# Minibinder design against trafficking protein particle complex subunit 2

Trafficking protein particle complex subunit 2 posed a problem of mixed chemistry: at the site in question, exposed aromatic and aliphatic side chains lie beside acidic ones. Covering nonpolar surface is generally favorable, but stripping water from a nearby charge is costly unless it finds a new partner.

Target sequence: MNSFFVMVGSDDTLLFENQVINNGKAASLASVGLSSGMDKADQKDVLTHFVLFSALDVVDEEMWRTQNMFLRKVDKFEEWEVSAFVTAGNIRFLILHDARNDDGIRTFFTRVYDLYMKMALNPFYKLNSPITSPSFAAKVRALADEHL

Starting binder sequence: MSILKKVKRLIRLIAQMYKNGKISKESLEFYFELIEELMKENGFSDEEIEIVELAYRKVKKKK

Backbone model:
């Protein structure tokens, strides 16, 4: 399963981003024929961020329709889907993924939320500041490898 | 109104990535091309889209 994961703070600050790609299974997004002279990998990254950030509007609207923290299939781009998880403090986790795995994604979000809560207990961490801990990043990657 | 809010949010988020050194100037330009296309699809005028072009120049300017 290929996936792109971000965490967005309640004030729309980008807190964290990570990309998980299965080796040998990366479905290259067929490049859209744009006028930019950018290479294909950079175009994919921009499209990934555009899709993820565009989905925030849908997430904010859908959270009023349900009490579930996990919001599946809030948006779609070609064969890719966006799933979200909204914390009580309005921190938004977003994942762009190319395979249906609702149970794995739900578990991943729940485990990352546990990590976030433990990290946020640090009195030196300011709410809505970027998460720069290499340990946090490594644990998120391990969770992605295990559940996605 | 919701599209304009969406555009402002998109600009803010990508500007943060650029200022943090996560994307290139070329990627920033491409991102703004996508925003302008979104606005065209939603019936925005050339004058309204030019406001986004001004925002692009502001974000690209180094501090």
């Amino acid at each position: 399963m290929n996936s792109f994961f971000v965490m967005v703070g309640s004030d729309d600050t980008l807190l964290f981003e990570n990309q998980v790609i299965n080796n040998g299974k990366a479905a290259s997004l067929a490049s859209v024929g744009l006028s930019s002279g950018m290479d294909k990998a950079d175009q994919k990254d921009v499209l990934t961020h555009f899709v993820l950030f565009s989905a925030l509007d849908v997430v904010d609207e859908e959270m009023w329709r349900t009490q579930n923290m996990f919001l599946r299939k809030v948006d779609k781009f070609e064969e890719w889907e966006v799933s979200a998880f909204v914390t009580a403090g309005n921190i938004r986790f977003l994942i762009l993924h190319d395979a249906r795995n609702d149970d794995g994604i739900r578990t991943f979000f729940t485990r990352v939320y546990d990590l976030y809560m433990k990290m946020a207990l640090n009195p030196f961490y300011k709410l809505n500041s970027p998460i720069t801990s290499p340990s946090f990043a490594a644990k998120v990657r391990a969770l992605a490898d295990e559940h996605l | 109104m919701s599209i304009l809010k969406k555009v402002k949010r998109l600009i803010r988020l990508i500007a943060q990535m650029y200022k943090n050194g996560k994307i290139s100037k070329e990627s920033l330009e491409f991102y703004f091309e996508l925003i302008e296309e979104l606005m065209k699809e939603n019936g925005f005028s050339d004058e309204e889209i030019e406001i986004v072009e001004l925002a692009y120049r502001k974000v690209k300017k180094k501090k």

Every structure and effect reported here was computed, and none was measured. Each design was made from, and compared with, the best so far, called the incumbent. The first incumbent was the 63-residue starting binder, which the model could not place reliably on the target. Changes always refer to binder residues, and target residues are marked as such.

## 1. K22Y/Y31L

Binder K22, in the loop between the helices, and Y31, in helix 2, had no assignable contacts. The modeled complex suggested that K22Y/Y31L loosened binding. The placement remained uncertain, leaving no contacts to explain why, and the incumbent stayed.

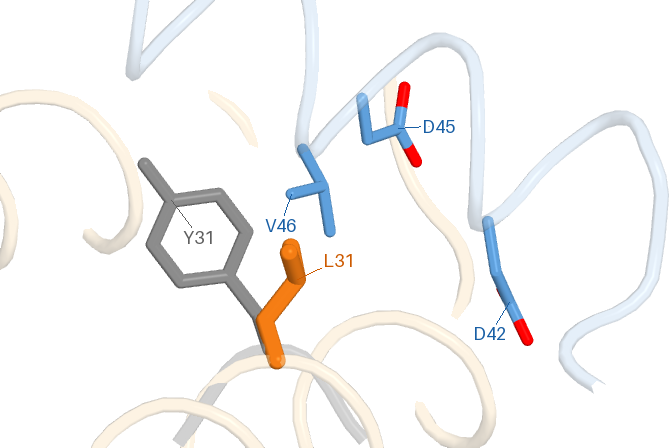
Y31L near target D42, D45 and V46, with the old binder laid onto the new pose; old side chains are gray, new ones orange and target residues blue. Each close-up shows one of several predicted models, with close polar atoms joined by dashes; only those that persist from model to model count as bonds in the text.

## 2. K6R/L10I/Y31L/E33T

These changes covered both helices, at positions with no known target partners. With them, engagement was predicted to be impaired. No dependable pose emerged to reveal a cause, and they were dropped.

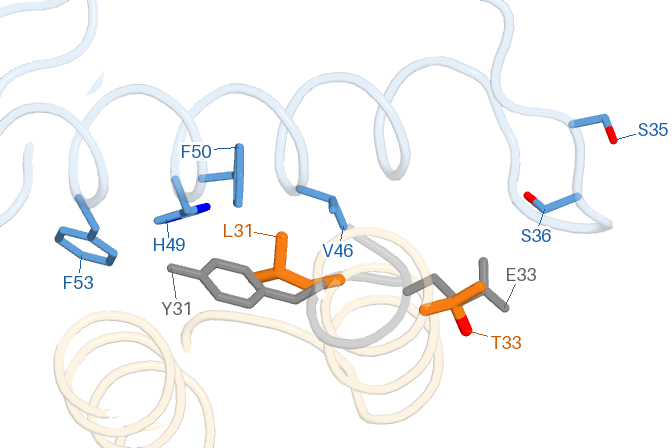
Y31L and E33T with target S35, S36, V46, H49, F50 and F53.

## 3. L13Q/Q16N/S27F/F30K

Binder L13 and Q16 in helix 1 and S27 and F30 in helix 2 likewise lacked defined contacts. The changes produced weaker predicted binding and were discarded. Making both L13 and F30 polar may have removed useful hydrophobic surface, though no reliable complex could confirm it.

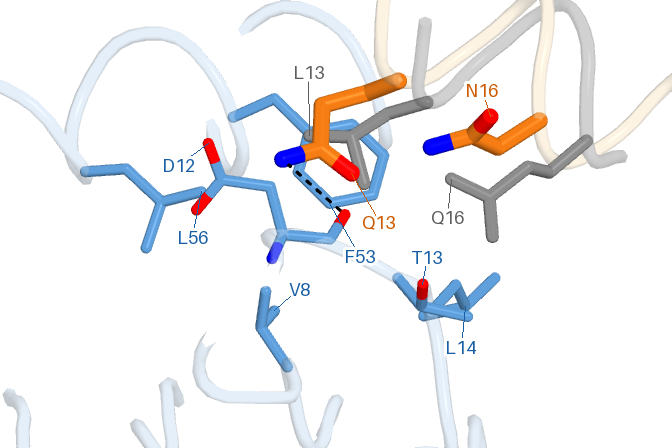
L13Q and Q16N with target V8, D12, T13, L14, F53 and L56.

## 4. R9N/L13R

Binder R9 and L13, partners unknown, sat one turn apart on helix 1. R9N/L13R amounted to a predicted downgrade and was not kept. It effectively moved a positive charge along the helix at the expense of a leucine, and the pose stayed unresolved.

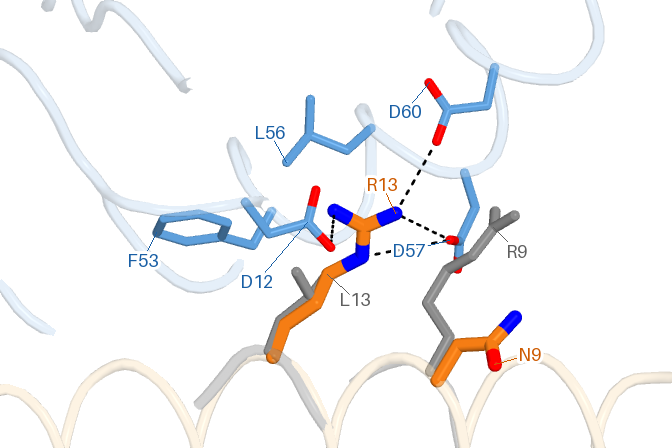
R9N and L13R near target D12, F53, L56, D57 and D60, with the old binder laid onto the new pose.

## 5. R9K/I14F/F30R/Y31L

This design changed two positions in each helix, none with established contacts. The model suggested looser binding, so the incumbent stood. Helix 2 lost neighboring aromatic rings, but without a trustworthy pose the cause was unclear.

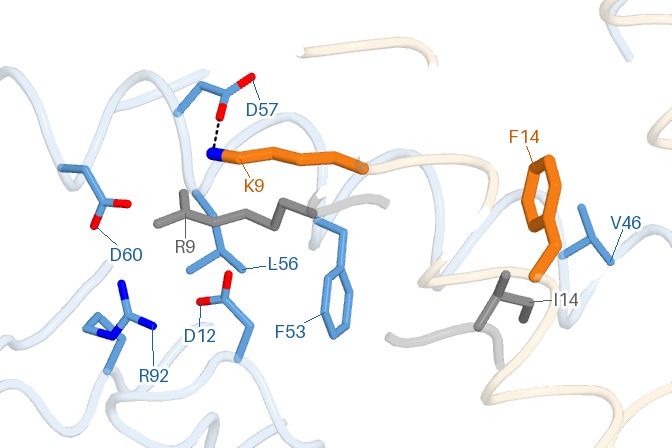
R9K and I14F with target D12, F53, L56, D57, D60 and R92.

## 6. L4M/S27R

Binder L4 and S27 lay early in helices 1 and 2, again without known partners. Engagement was expected to suffer with L4M/S27R, and the pair was rejected. Added positive charge did not settle the binder on this acidic site.

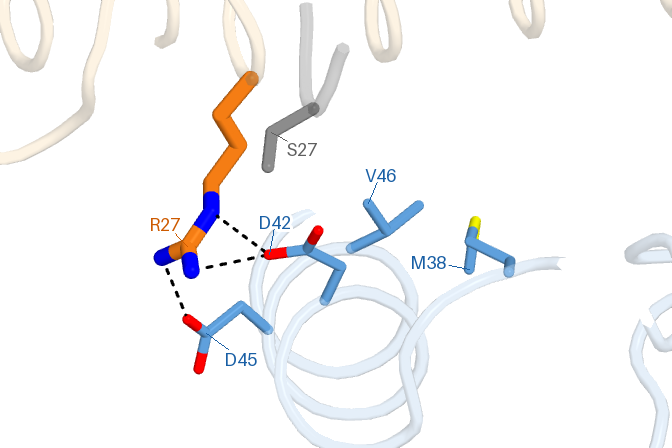
S27R with target M38, D42, D45 and V46.

## 7. Q16K/K22Q

Binder Q16, late in helix 1, and loop residue K22 had no defined contacts. The swap produced tighter predicted binding and became the incumbent.

A credible pose now appeared. Binder K16 formed a salt bridge with target D11, hydrogen-bonded to its backbone and packed against target T13. Binder Q22 lay against target L14 and hydrogen-bonded to its backbone. Net charge was unchanged, so the placement of polar groups along this target loop probably mattered, although neither change was tested alone.

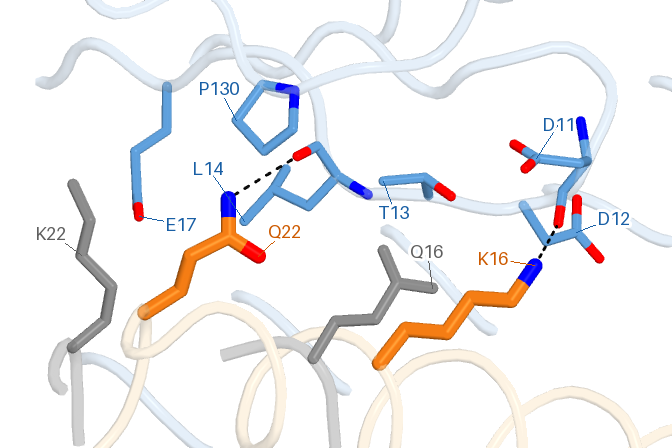
Q16K and K22Q with target D11, D12, T13, L14, E17 and P130.

## 8. L13I/K16Q

Binder L13 rested on target D12 and F53, while K16 engaged target D11 and T13. The pair was roughly neutral for predicted binding, and the incumbent remained.

Binder I13 kept the same partners, but Q16 only grazed target T13, and binder R9 lost its hydrogen bond to the backbone of target L56. Another aliphatic residue apparently served at position 13, and the K16 salt bridge seemed dispensable in this combination.

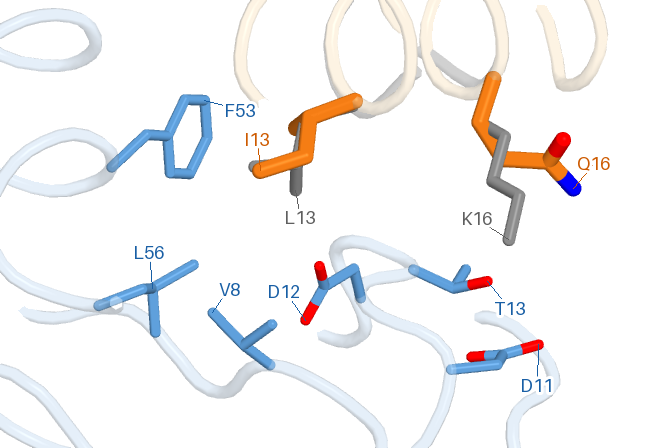
L13I and K16Q with target V8, D11, D12, T13, F53 and L56.

## 9. M17P/L34P

Binder M17 in helix 1 touched target L14 and F53, and binder L34 in helix 2 touched target L47 and F50. The model suggested that the prolines greatly loosened binding, and they were dropped. No reliable pose survived. Proline cannot donate a backbone hydrogen bond, so both helices were probably disturbed as well as losing hydrophobic contacts.

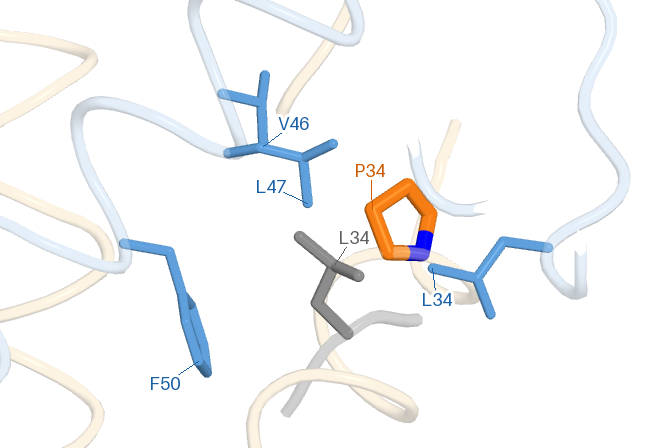
L34P near target L34, V46, L47 and F50, with the variant laid onto the earlier pose.

## 10. K6Y/L13T/F30M/E33Q

Binder K6 contacted target S54, L13 met target D12 and F53, F30 covered target M38, Q43 and V46, and E33 brushed target S36. With these changes, predicted engagement was severely impaired, and the incumbent stayed. The pose became uncertain. A small polar residue at 13 and loss of the ring at 30 were plausible causes, but could not be separated from the rest.

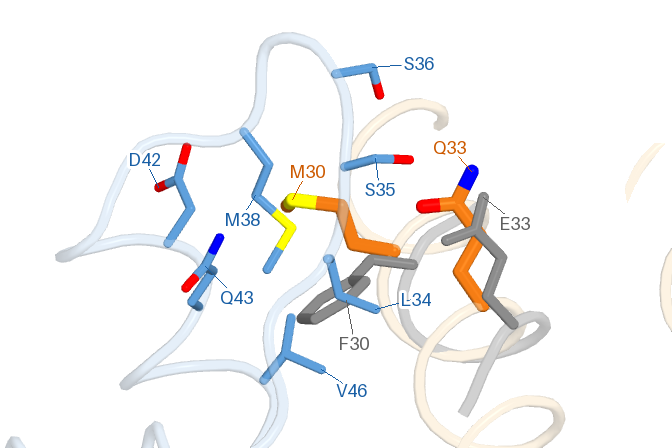
F30M and E33Q with target L34, S36, M38, D42, Q43 and V46.

## 11. L10F/R12T/L13F/I35S

Binder L10 lay on target F50 and F53, R12 paired with target D12, L13 touched target D12 and F53, and I35 skimmed target F50. The changes produced much weaker predicted binding and were discarded. No firm placement remained. Adjacent new rings may have crowded target F53, while R12T removed a salt bridge and I35S may have loosened the binder's core.

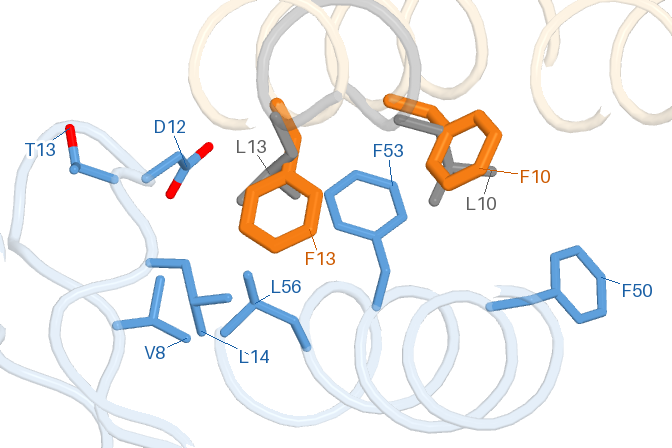
L13F and L10F with target V8, D12, L14, F50, F53 and L56.

## 12. R9W/F30T/Y31T/I35Y

Binder R9 bridged target D12, D57 and D60 and hydrogen-bonded to the backbone of target L56, despite the like charge of target R92 nearby. Binder F30 and Y31 shared target V46, Y31 hydrogen-bonded to target H49, and I35 grazed target F50.

This set was a large predicted downgrade and was not kept. The pose was lost, probably because tryptophan could not compensate the acidic cluster and the threonines covered much less surface than the rings they replaced.

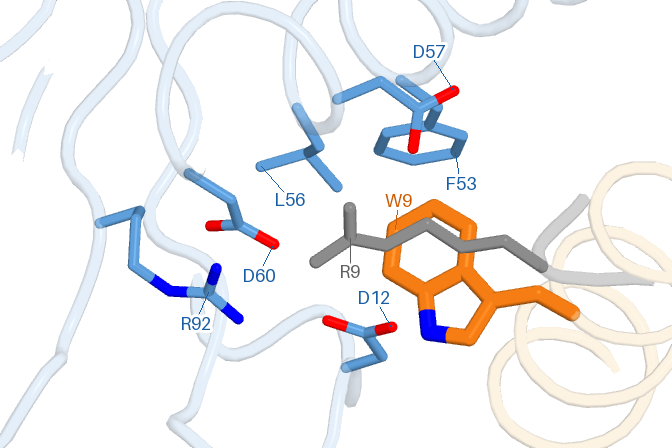
R9W near target D12, F53, L56, D57, D60 and R92, with the variant laid onto the earlier pose.

## 13. S27I/F30W

Binder S27 lightly touched target M38, D42 and V46, beside F30 on target M38, Q43 and V46. The model suggested that enlarging both loosened binding, so the incumbent held. The placement became unreliable, perhaps because this end of helix 2 had little room for extra bulk.

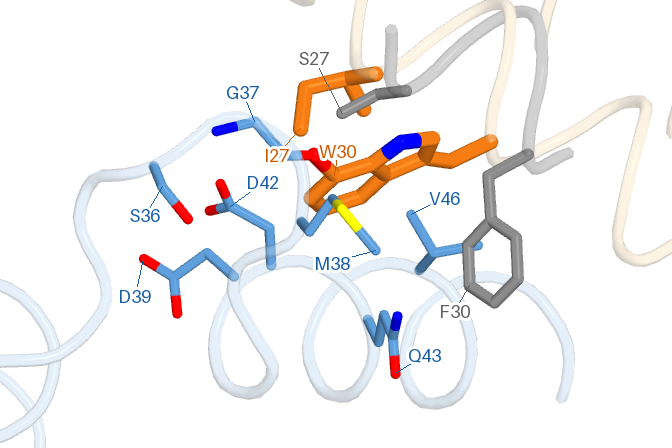
F30W and S27I with target S36, M38, D42, Q43 and V46.

## 14. L10I/Y31F

Binder L10 packed against target F50 and F53, while Y31 met target V46 and hydrogen-bonded to target H49. Engagement was predicted to be about preserved, and the incumbent was retained.

Binder I10 kept its partners and added target S54. Binder F31 gave up the hydrogen bond but still touched target V46 and H49, and reached target F50. Since every design with leucine or threonine at 31 had fared worse, the ring may have mattered more than its hydroxyl.

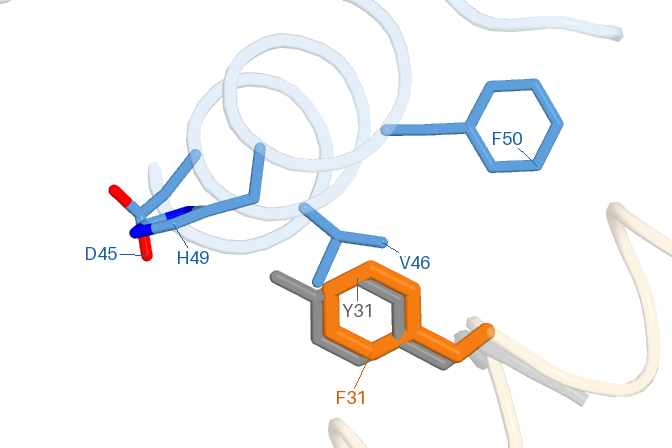
Y31F with target D45, V46, H49 and F50.

## 15. L13Q/K16E

Binder L13 sat against target D12 and F53, and K16 paired with target D11. The changes produced far weaker predicted binding and were rejected. No dependable pose remained. Unlike the glutamine in design 8, glutamate at 16 would be expected to repel the target's aspartates, and L13Q also sacrificed nonpolar surface.

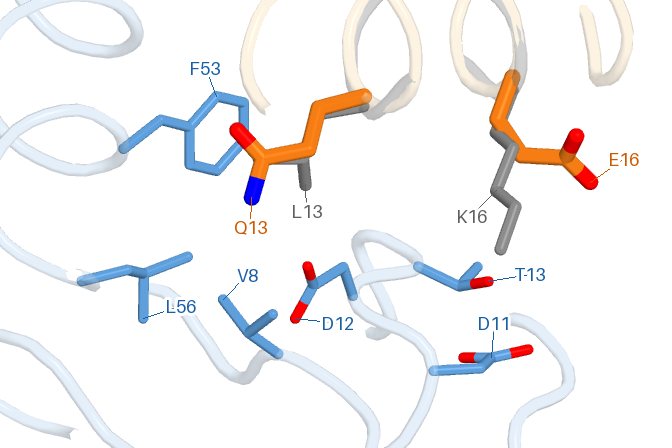
L13Q and K16E with target V8, D11, D12, T13, F53 and L56.

## 16. L13R/F30K

Binder L13 and F30 covered separate patches, around target F53 and V46 respectively. L13R/F30K was a steep predicted downgrade, and the incumbent stayed. The model could no longer place the binder. Despite the nearby acids, positive charges apparently could not replace hydrophobic packing at these positions.

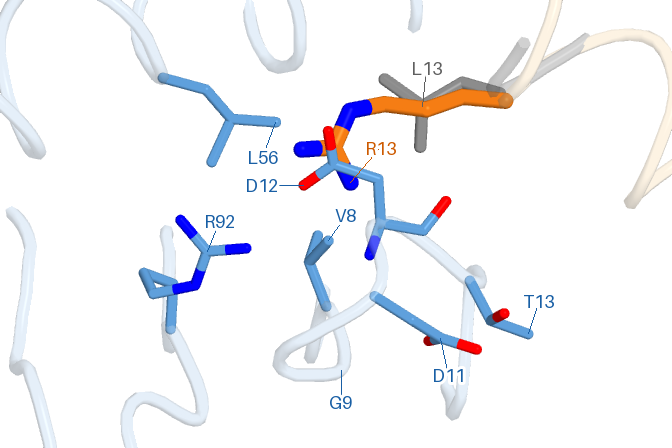
L13R near target V8, D11, D12, T13, L56 and R92, with the variant laid onto the earlier pose.

## 17. L34F/L38M

In helix 2, binder L34 touched target L47 and F50, and binder L38 touched target F50. The modeled complex suggested that L34F/L38M tightened binding, and it became the incumbent.

Binder F34 kept the old partners and added target L34 and V46, whereas binder M38 made no persistent contact. Binder F30 traded target Q43 for D42, and R9 lost its packing against target D12 and its backbone hydrogen bond to target L56. Fuller coverage of the hydrophobic patch by F34 was the likeliest explanation, though it was not isolated.

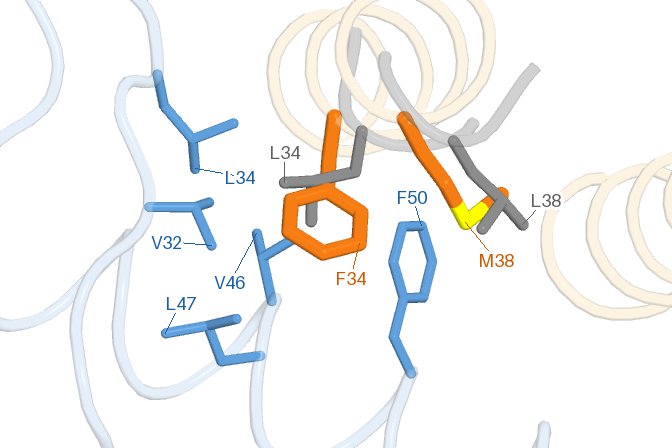
L34F and L38M with target V32, L34, V46, L47 and F50.

## 18. I3L/K6R/L10F/E37D

Binder I3 and E37 had no lasting target contacts, K6 now only brushed target D57, and L10 lay on target F50 and F53. With these changes, predicted engagement was greatly enhanced, and all were carried forward.

Binder R6 packed against target F50 and S54, hydrogen-bonded to the serine and formed a salt bridge with target D75. Binder F10 added target H49, L3 grazed target F50, and D37 stayed uninvolved. Binder M1 gained target V58, and K5 gained target D57 and a salt bridge to target E61. Some packing by binder M17, N20 and Q22 was lost.

Arginine's reach and the larger ring probably seated the start of helix 1 better. However, K6R and L10F had appeared in the unsuccessful designs 2 and 11, so any benefit seemed to depend on context.

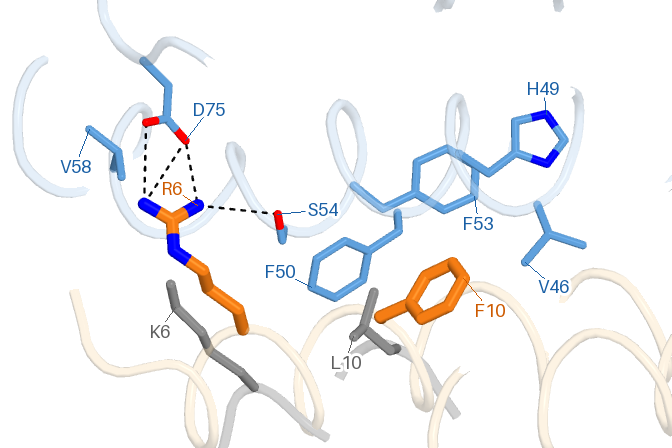
K6R and L10F with target H49, F50, F53, S54, V58 and D75.

## 19. K5T/R12F/L13Q/N20I

Binder K5 and R12 formed salt bridges with target E61 and D12 respectively, L13 nestled against target V8, D12, F53 and L56, and N20 skimmed target T13. The changes produced much weaker predicted binding and were dropped.

Binder T5 only brushed target D57, F12 touched target D12 without pairing its charge, and I20 added nothing. Binder Q13 hydrogen-bonded to the backbone of target D12 but lost target V8. The salt bridges from binder R9 to target D60 and K16 to target D11 also disappeared. Small packing gains elsewhere probably could not offset the lost charge pairs and more polar center.

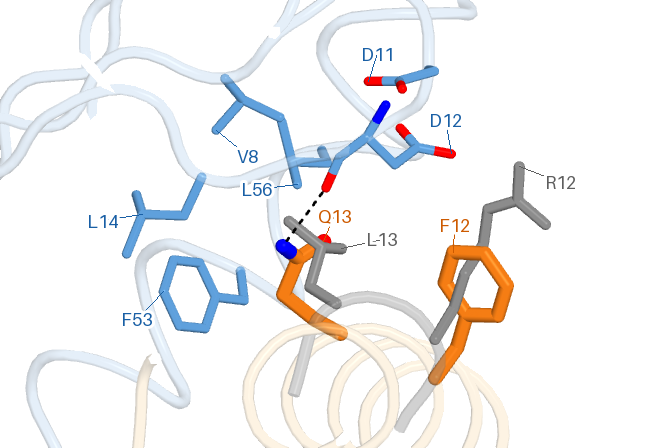
L13Q and R12F with target V8, D11, D12, L14, F53 and L56.

## What the target wants

Design 18 was the best overall, combining I3L/K6R/L10F/Q16K/K22Q/L34F/E37D/L38M. It had a confidently modeled interface and far stronger predicted binding than the start.

Final binder sequence: MSLLKRVKRFIRLIAKMYKNGQISKESLEFYFEFIEDMMKENGFSDEEIEIVELAYRKVKKKK

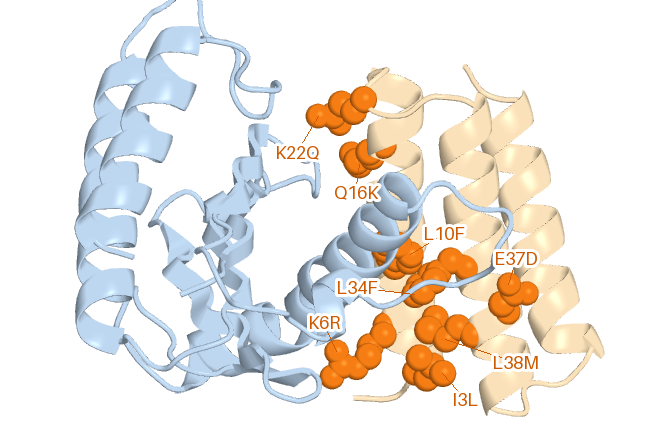
The whole final complex, with the target pale blue, the binder pale orange and side chains that differ from the start as orange spheres.

The predictions favored a hydrophobic center on the binder: F10, L13 and M17 around target F53, and F30, Y31 and F34 along the target helix carrying D42, V46, H49 and F50. In the final model, binder M38 also reached target F50. Leucine or isoleucine suited position 13, phenylalanine suited 30 and 34, and tyrosine or phenylalanine suited 31.

Around that center, they favored long basic side chains facing specific acids: binder K5 toward target E61, R6 toward target D75, R9 toward target D12, D57 and D60, R12 toward target D12, and K16 toward target D11. Glutamine was tolerated at 16 alongside L13I, and at 22 it supplied a hydrogen bond to the backbone of target L14.

The predictions disfavored designs with polar or charged residues at 13 or 30, extra bulk at 27 and 30 together, loss of the ring at 31, an acid at 16, replacement of R9 or R12, or prolines within the helices. Because changes always came in groups, these preferences remain inferences.